Target, free methionine-R-sulfoxide reductase from Phycisphaerae (possibly one domain of it): MIKRPYGALIARIGAACSGLNRAADMQVFVDTAWDALHPTGVSWLGFYFGGAEEMTLGPRRDKPACSPIGLHGVCGQAYTSRRPQVVVDVATLGANYVACDPRDRSEVVIPCLESDGACWGVLDLDSHEVGSFNEADIRGLTDALIAAGLTAGSL

Starting design, a 69-residue minibinder: DEEAIKELKELAKEYKDEIKAQKKNPGQWVIYHDDEIPNNYALAEKDGKAYVAEIKADGTIVKKEEIEI

The target site spans helix residues such as Gln27 and Trp34 and a stretch of strands and loops from Leu57 to Ile69, with Cys100, Pro102 and Arg103 nearby. The binder's first strand pairs with the backbone of target Ala65 and Ser67. All structures and effects on binding here are computed, not measured. Each candidate changes one binder residue in the current lead, the best design so far, and is compared with that lead.

Problem. Binder Ile55, on the third strand, only grazes target Arg60. What does p.Ile55Val do?

Solution. The candidate is expected to be a stronger binder and becomes the current lead. Valine grazes Arg60 just as lightly, so the contacts do not explain the gain.

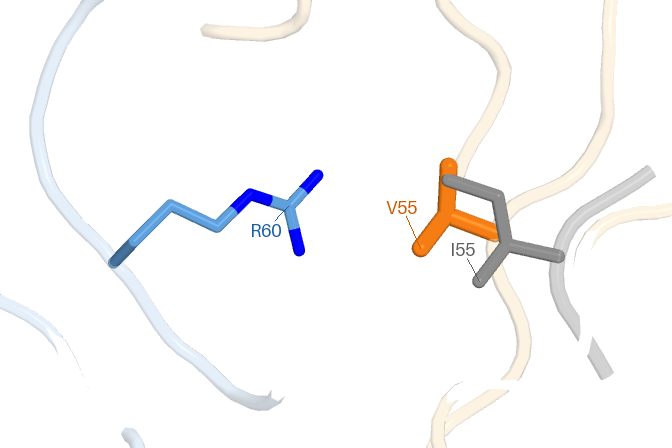
Binder p.Ile55Val beside target Arg60, with the old side chain gray, the new one orange and target residues blue. Here and below, any dashes link polar atoms that lie close in one sampled model; the text follows the consensus of the predictions, so the two can differ.

Problem. Binder Gln28, in a loop, rests against target Cys66 and hydrogen-bonds to the backbone of Pro68. How does p.Gln28Tyr fare?

Solution. The modelled interface deteriorates, and the change is dropped. No reliable bound arrangement emerges, so new contacts cannot be assigned. A rigid aromatic ring may be too bulky here.

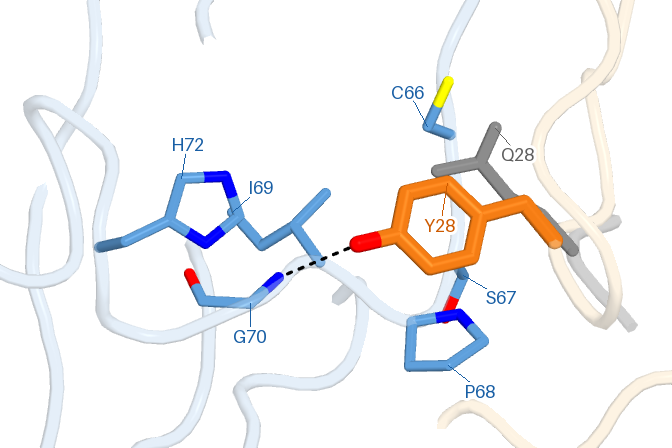
Binder p.Gln28Tyr with target Cys66, Ser67, Pro68 and Ile69.

Problem. With Gln28 still touching target Cys66 and Pro68, what follows from p.Gln28Val?

Solution. The predicted effect is neutral, and glutamine stays. Valine keeps the packing on Cys66 but cannot make the side-chain hydrogen bond to Pro68, which suggests that this bond is dispensable.

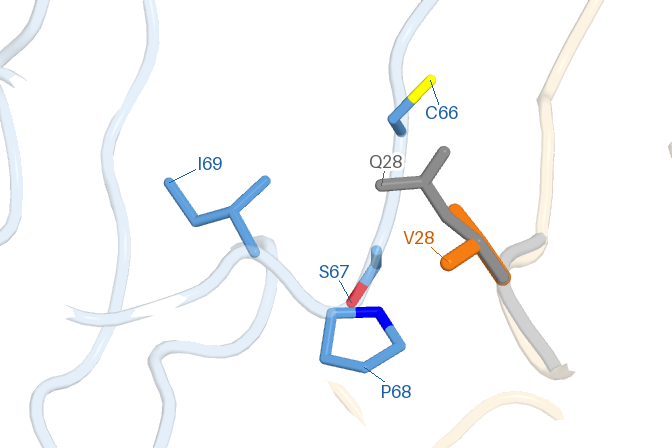
Binder p.Gln28Val with target Cys66, Ser67, Pro68 and Ile69.

Problem. Binder Asp34, in the loop after the first strand, forms a salt bridge with target Arg60. What is the effect of p.Asp34His?

Solution. A weaker binder is expected, so aspartate remains. Histidine hydrogen-bonds to Arg60 and lies against it, but a largely neutral ring probably offers arginine less than a negative charge does.

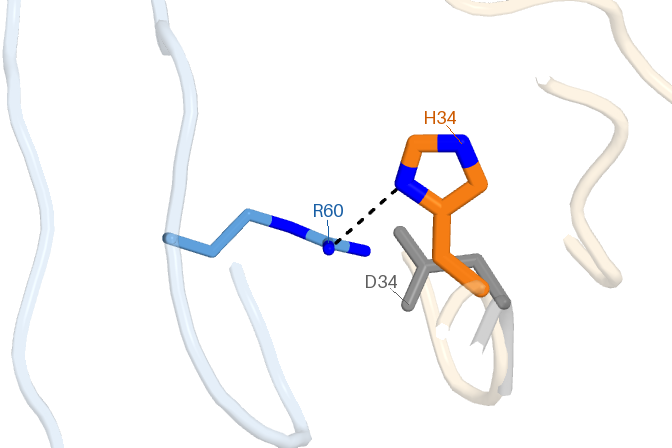
Binder p.Asp34His beside target Arg60.

Problem. Binder Gly27, in a loop, just brushes target Pro68. What happens with p.Gly27Arg?

Solution. The predicted effect is strongly negative, and glycine stays. The model cannot place this candidate with confidence. Glycine may permit a backbone turn that other residues resist, or there may be no room for a long, charged side chain.

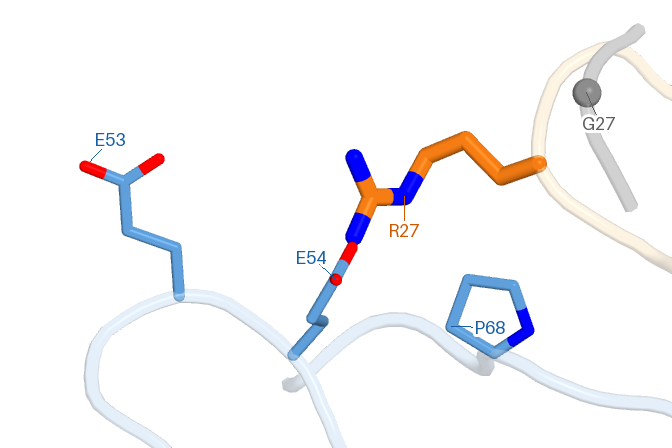
Binder p.Gly27Arg, laid onto the earlier design's pose, with target Glu53, Glu54 and Pro68.

Problem. Binder Glu18, on the first helix, has no lasting contact with the target. What does p.Glu18His do?

Solution. The candidate is expected to be a weaker binder and is set aside. Its placement is uncertain, so contacts offer no explanation. Losing a negative charge near a site rich in lysine and arginine could be the cause.

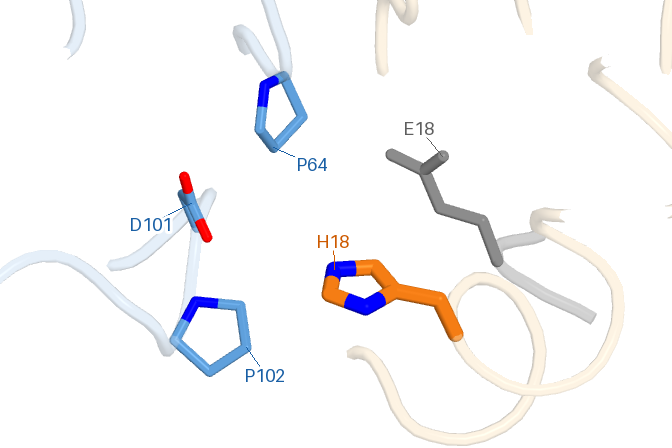
Binder p.Glu18His with target Pro64, Asp101 and Pro102.

Problem. Starting again from Glu18, which has no stable partner on the target, how does p.Glu18Asp compare?

Solution. The modelled interface is about as good as before, and the current lead stands. Aspartate finds no partner either, though binder Gln28 now touches target Ser67. Read alongside histidine, this hints that charge matters more than length at this stage.

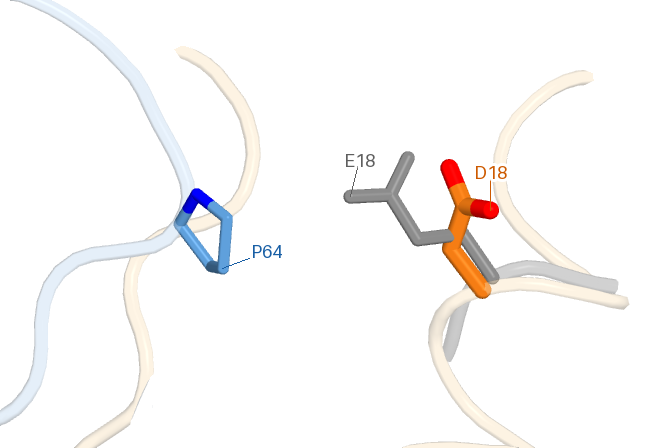
Binder p.Glu18Asp near target Pro64.

Problem. Binder His33, just past the first strand, makes only glancing contact with target Lys63. What comes of p.His33Gln?

Solution. The modelled interface improves, and this becomes the current lead. Glutamine hydrogen-bonds to target Arg60 and packs against Asp62. Binder Glu18 gains a salt bridge to target Lys63, binder Ile31 and Tyr32 settle against target Ala65 and Lys63 respectively, and binder Asp34 loses its bridge to Arg60. A flexible, neutral amide seems to suit this stretch of alternating charges and may help its neighbours seat.

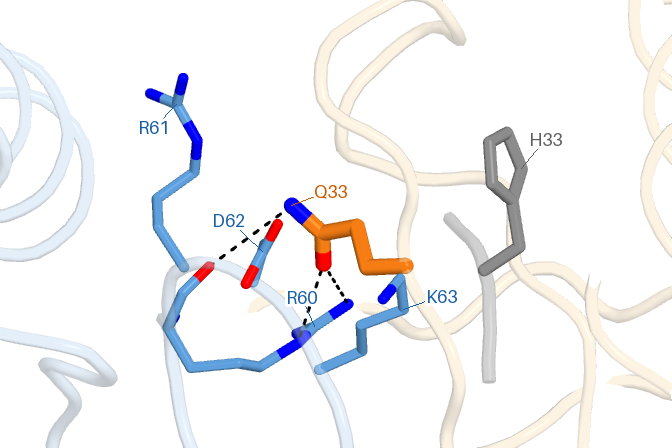
Binder p.His33Gln with target Arg60, Arg61, Asp62 and Lys63.

Problem. Binder Asp35, in a loop, hydrogen-bonds to target Trp34 and forms a salt bridge with Arg61, while lying near the like-charged Asp62. What does p.Asp35Thr do?

Solution. A much weaker binder is expected, and the change is not kept. Threonine would remove both the attraction to Arg61 and the repulsion from Asp62, but with no trustworthy bound structure the cause remains open.

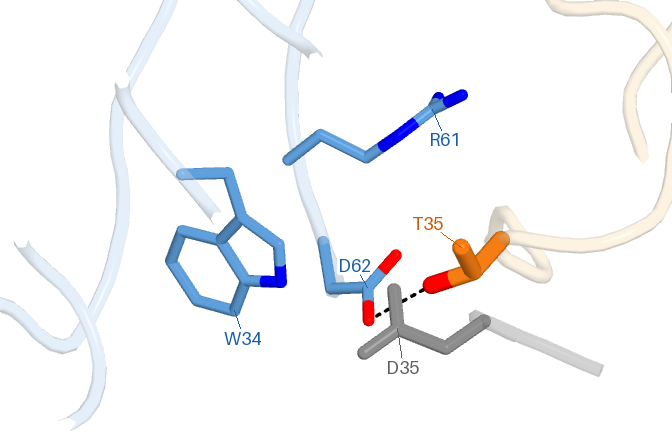
Binder p.Asp35Thr with target Trp34, Arg61 and Asp62.

Problem. Binder Ile31, on the first strand, packs against target Leu57 and Ala65 and shares a backbone hydrogen bond with Ala65. How does p.Ile31Met fare?

Solution. The predicted effect is negative, so isoleucine stays. Methionine keeps the backbone bond and the Leu57 contact but no longer packs on Ala65, and binder Glu18 loses its bridge to target Lys63. Branched isoleucine probably fills this hydrophobic spot and supports the strand better.

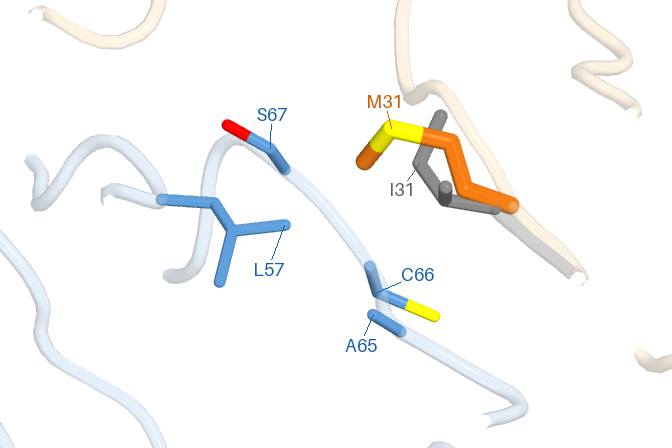
Binder p.Ile31Met with target Leu57, Ala65, Cys66 and Ser67.

Problem. In the current lead, binder Val55 rests against target Arg60. What follows from p.Val55Pro?

Solution. The modelled interface deteriorates sharply, and valine remains. Proline has no lasting target contact. Binder Tyr15 gains a hydrogen bond to target Lys63, but binder Glu18 loses its bridge to that lysine and binder Gln33 its packing on target Asp62. Lacking a backbone NH, proline likely distorts the binder's sheet.

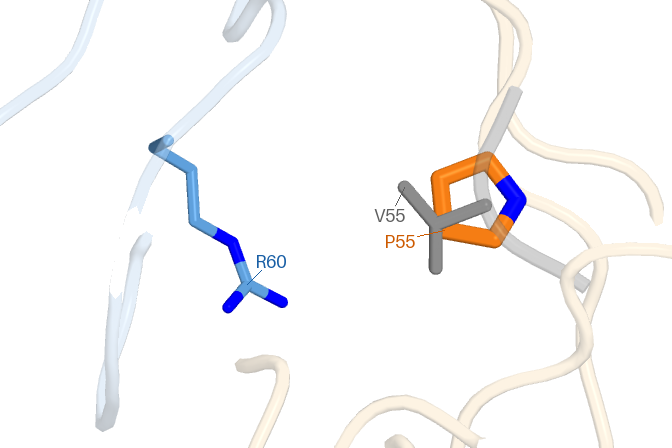
Binder p.Val55Pro beside target Arg60.

Problem. Binder Tyr15, on the first helix, lies against target Lys63. What is the effect of p.Tyr15Trp?

Solution. The candidate is expected to be a stronger binder and takes over as the current lead. Tryptophan touches the same lysine. Its broader ring may cover more of the lysine's hydrocarbon chain, though no new contact confirms this.

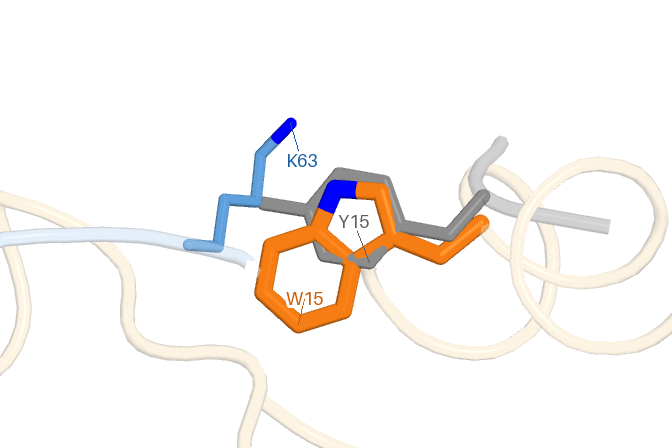
Binder p.Tyr15Trp beside target Lys63.

Problem. Binder Gln28 still packs on target Cys66 and bonds to the Pro68 backbone. What happens with p.Gln28Leu?

Solution. The predicted effect is negative, and glutamine is retained. Leucine leans on Pro68, giving up both the hydrogen bond and the Cys66 contact. Since valine lost only the bond at no apparent cost, leaving Cys66 is the likelier reason.

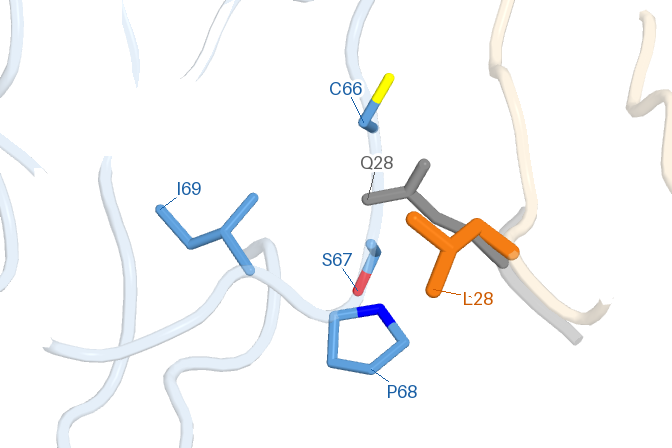
Binder p.Gln28Leu with target Cys66, Ser67, Pro68 and Ile69.

Problem. Binder Gln33 hydrogen-bonds to both the side chain and backbone of target Arg60 and packs against Asp62. What does p.Gln33Trp do?

Solution. A far weaker binder is expected, so the current lead holds. Tryptophan merely lies against Arg60, and binder Asp35 loses its hydrogen bond to target Trp34. The large ring apparently cannot replace the amide's bonds and may displace the loop.

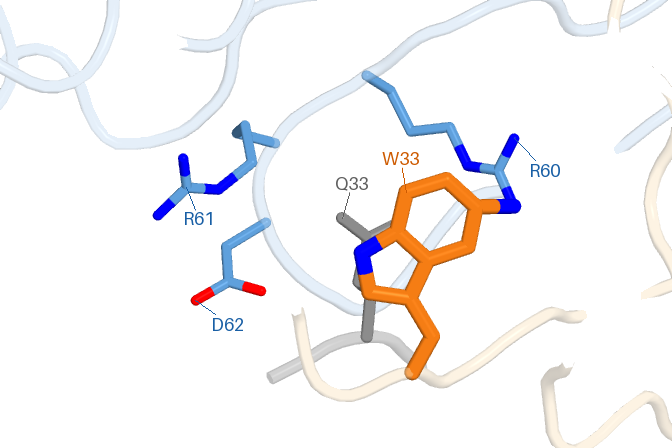
Binder p.Gln33Trp with target Arg60, Arg61 and Asp62.

Problem. Binder Tyr32, on the first strand, packs against target Lys63 and Pro64. How does p.Tyr32Val fare?

Solution. The modelled interface deteriorates badly, and tyrosine stays. No dependable bound arrangement is found. Aromatic rings pack well on proline and lysine, and valine is probably too short to span the two.

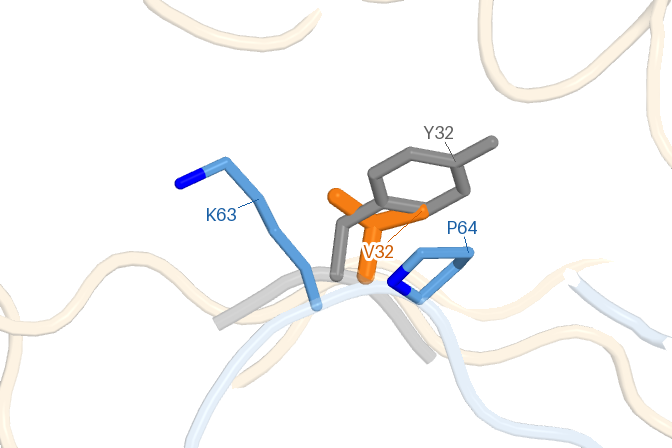
Binder p.Tyr32Val with target Lys63 and Pro64.

Problem. In the current lead, which now carries Trp15, binder Asp35 packs on and hydrogen-bonds to target Trp34, bridges to Arg61 and sits near Asp62. What does p.Asp35Thr do in this setting?

Solution. The predicted effect is positive, and the candidate becomes the current lead. Threonine keeps both Trp34 contacts and hydrogen-bonds to Asp62 through its side chain and backbone. The Arg61 bridge goes, as does binder Gln33's bond to the target Arg60 backbone. Trading repulsion from Asp62 for hydrogen bonds plausibly helps. Yet the same change fared very poorly with Tyr15 present, and the contacts do not explain the reversal, so the benefit may depend on context or reflect uncertainty in the prediction.

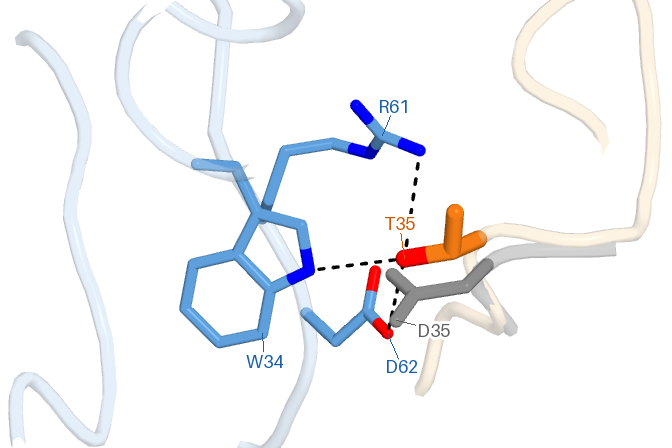
Binder p.Asp35Thr with target Trp34, Arg61 and Asp62.

Problem. Binder Gln33 now hydrogen-bonds to target Arg60, packs on Asp62 and pairs with the Asp62 backbone. What comes of p.Gln33Asp?

Solution. The candidate is expected to be a much weaker binder and is discarded. Aspartate abandons those partners for packing and a salt bridge with target Lys63. Binder Asp34 regains its bridge to target Arg60, but binder Glu18, Gln22 and Gln28 lose contacts with target Lys63, Pro64 and Ser67 respectively. The short acid may be repelled by Asp62 and compete with Glu18 for the lysine.

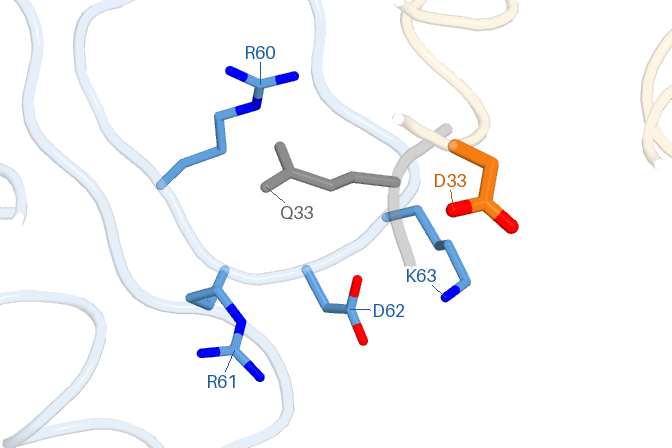
Binder p.Gln33Asp with target Arg60, Arg61, Asp62 and Lys63.

Problem. Binder Trp29, on the first strand, makes a backbone-to-backbone hydrogen bond with target Ser67. What is the effect of p.Trp29Gln?

Solution. The modelled interface deteriorates, so tryptophan remains. Glutamine keeps that bond and adds another to the Ser67 backbone. Binder Val30 shifts from target Cys66 to Cys100, and binder Asn39 reaches target Gln27, while binder Gln28 and Gln33 lose contacts with target Ser67 and Arg60 respectively. The tryptophan ring may help hold the strand in position.

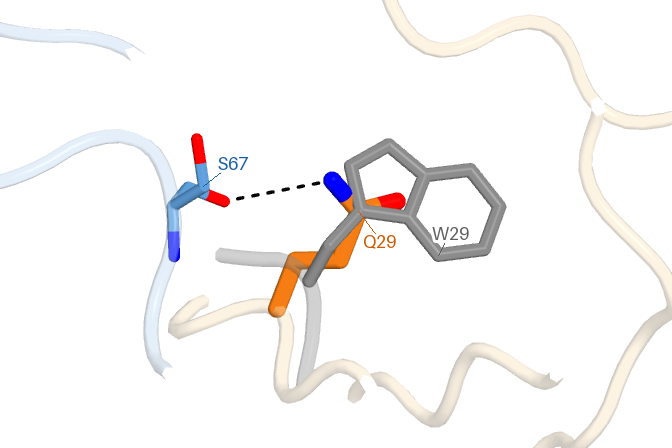
Binder p.Trp29Gln beside target Ser67.

Problem. With Trp29 again paired to the target Ser67 backbone, how does p.Trp29Thr compare?

Solution. The predicted effect is negative, and the change is not adopted. Threonine preserves the backbone bond, so the contacts do not account for the loss. Both smaller polar replacements suggest that the ring has a structural role.

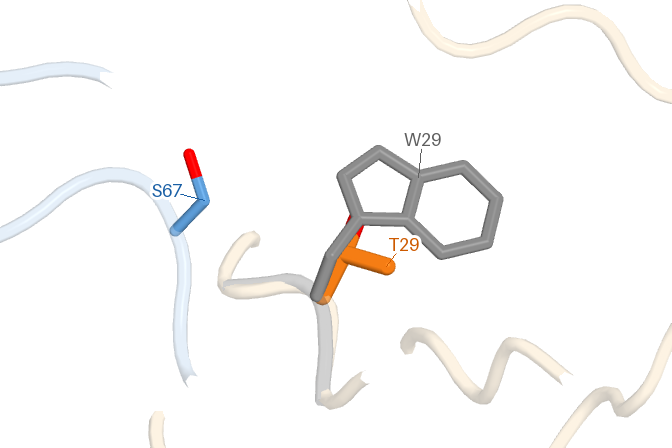
Binder p.Trp29Thr beside target Ser67.

The best design overall carries p.Tyr15Trp + p.His33Gln + p.Asp35Thr + p.Ile55Val. It has a confidently modelled interface and is expected to be a much stronger binder than the starting design.

Final design: DEEAIKELKELAKEWKDEIKAQKKNPGQWVIYQDTEIPNNYALAEKDGKAYVAEVKADGTIVKKEEIEI

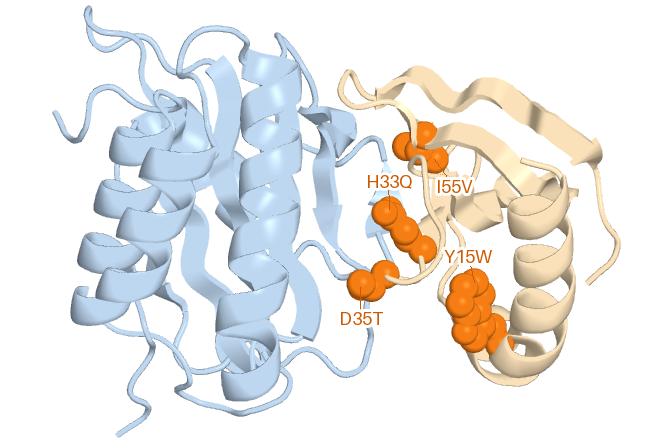
The whole final complex, with the target pale blue, the binder pale orange and the side chains that differ from the start as orange spheres.

For this target, the predictions favor a binder strand paired with target Ala65 and Ser67, with tryptophan at binder position 29 and isoleucine at 31 against target Leu57. Position 28 does best with a side chain that stays on target Cys66, such as glutamine or valine. Around target Lys63, they favor aromatic rings at 15 and 32 and an acid at 18, whose glutamate finally bridges to both Lys63 and Arg103. Near target Arg60 and Asp62, they favor neutral hydrogen-bonding side chains: glutamine at 33 and, with Trp15 present, threonine at 35, which also meets target Trp34. Valine is preferred at 55, and aspartate over histidine at 34.

The predictions weigh most heavily against replacing Gly27 with arginine, shrinking Tyr32 to valine, putting tryptophan or aspartate at 33, and placing proline in the third strand. They also suggest that a new salt bridge or hydrogen bond is no gain when it unsettles the surrounding contacts.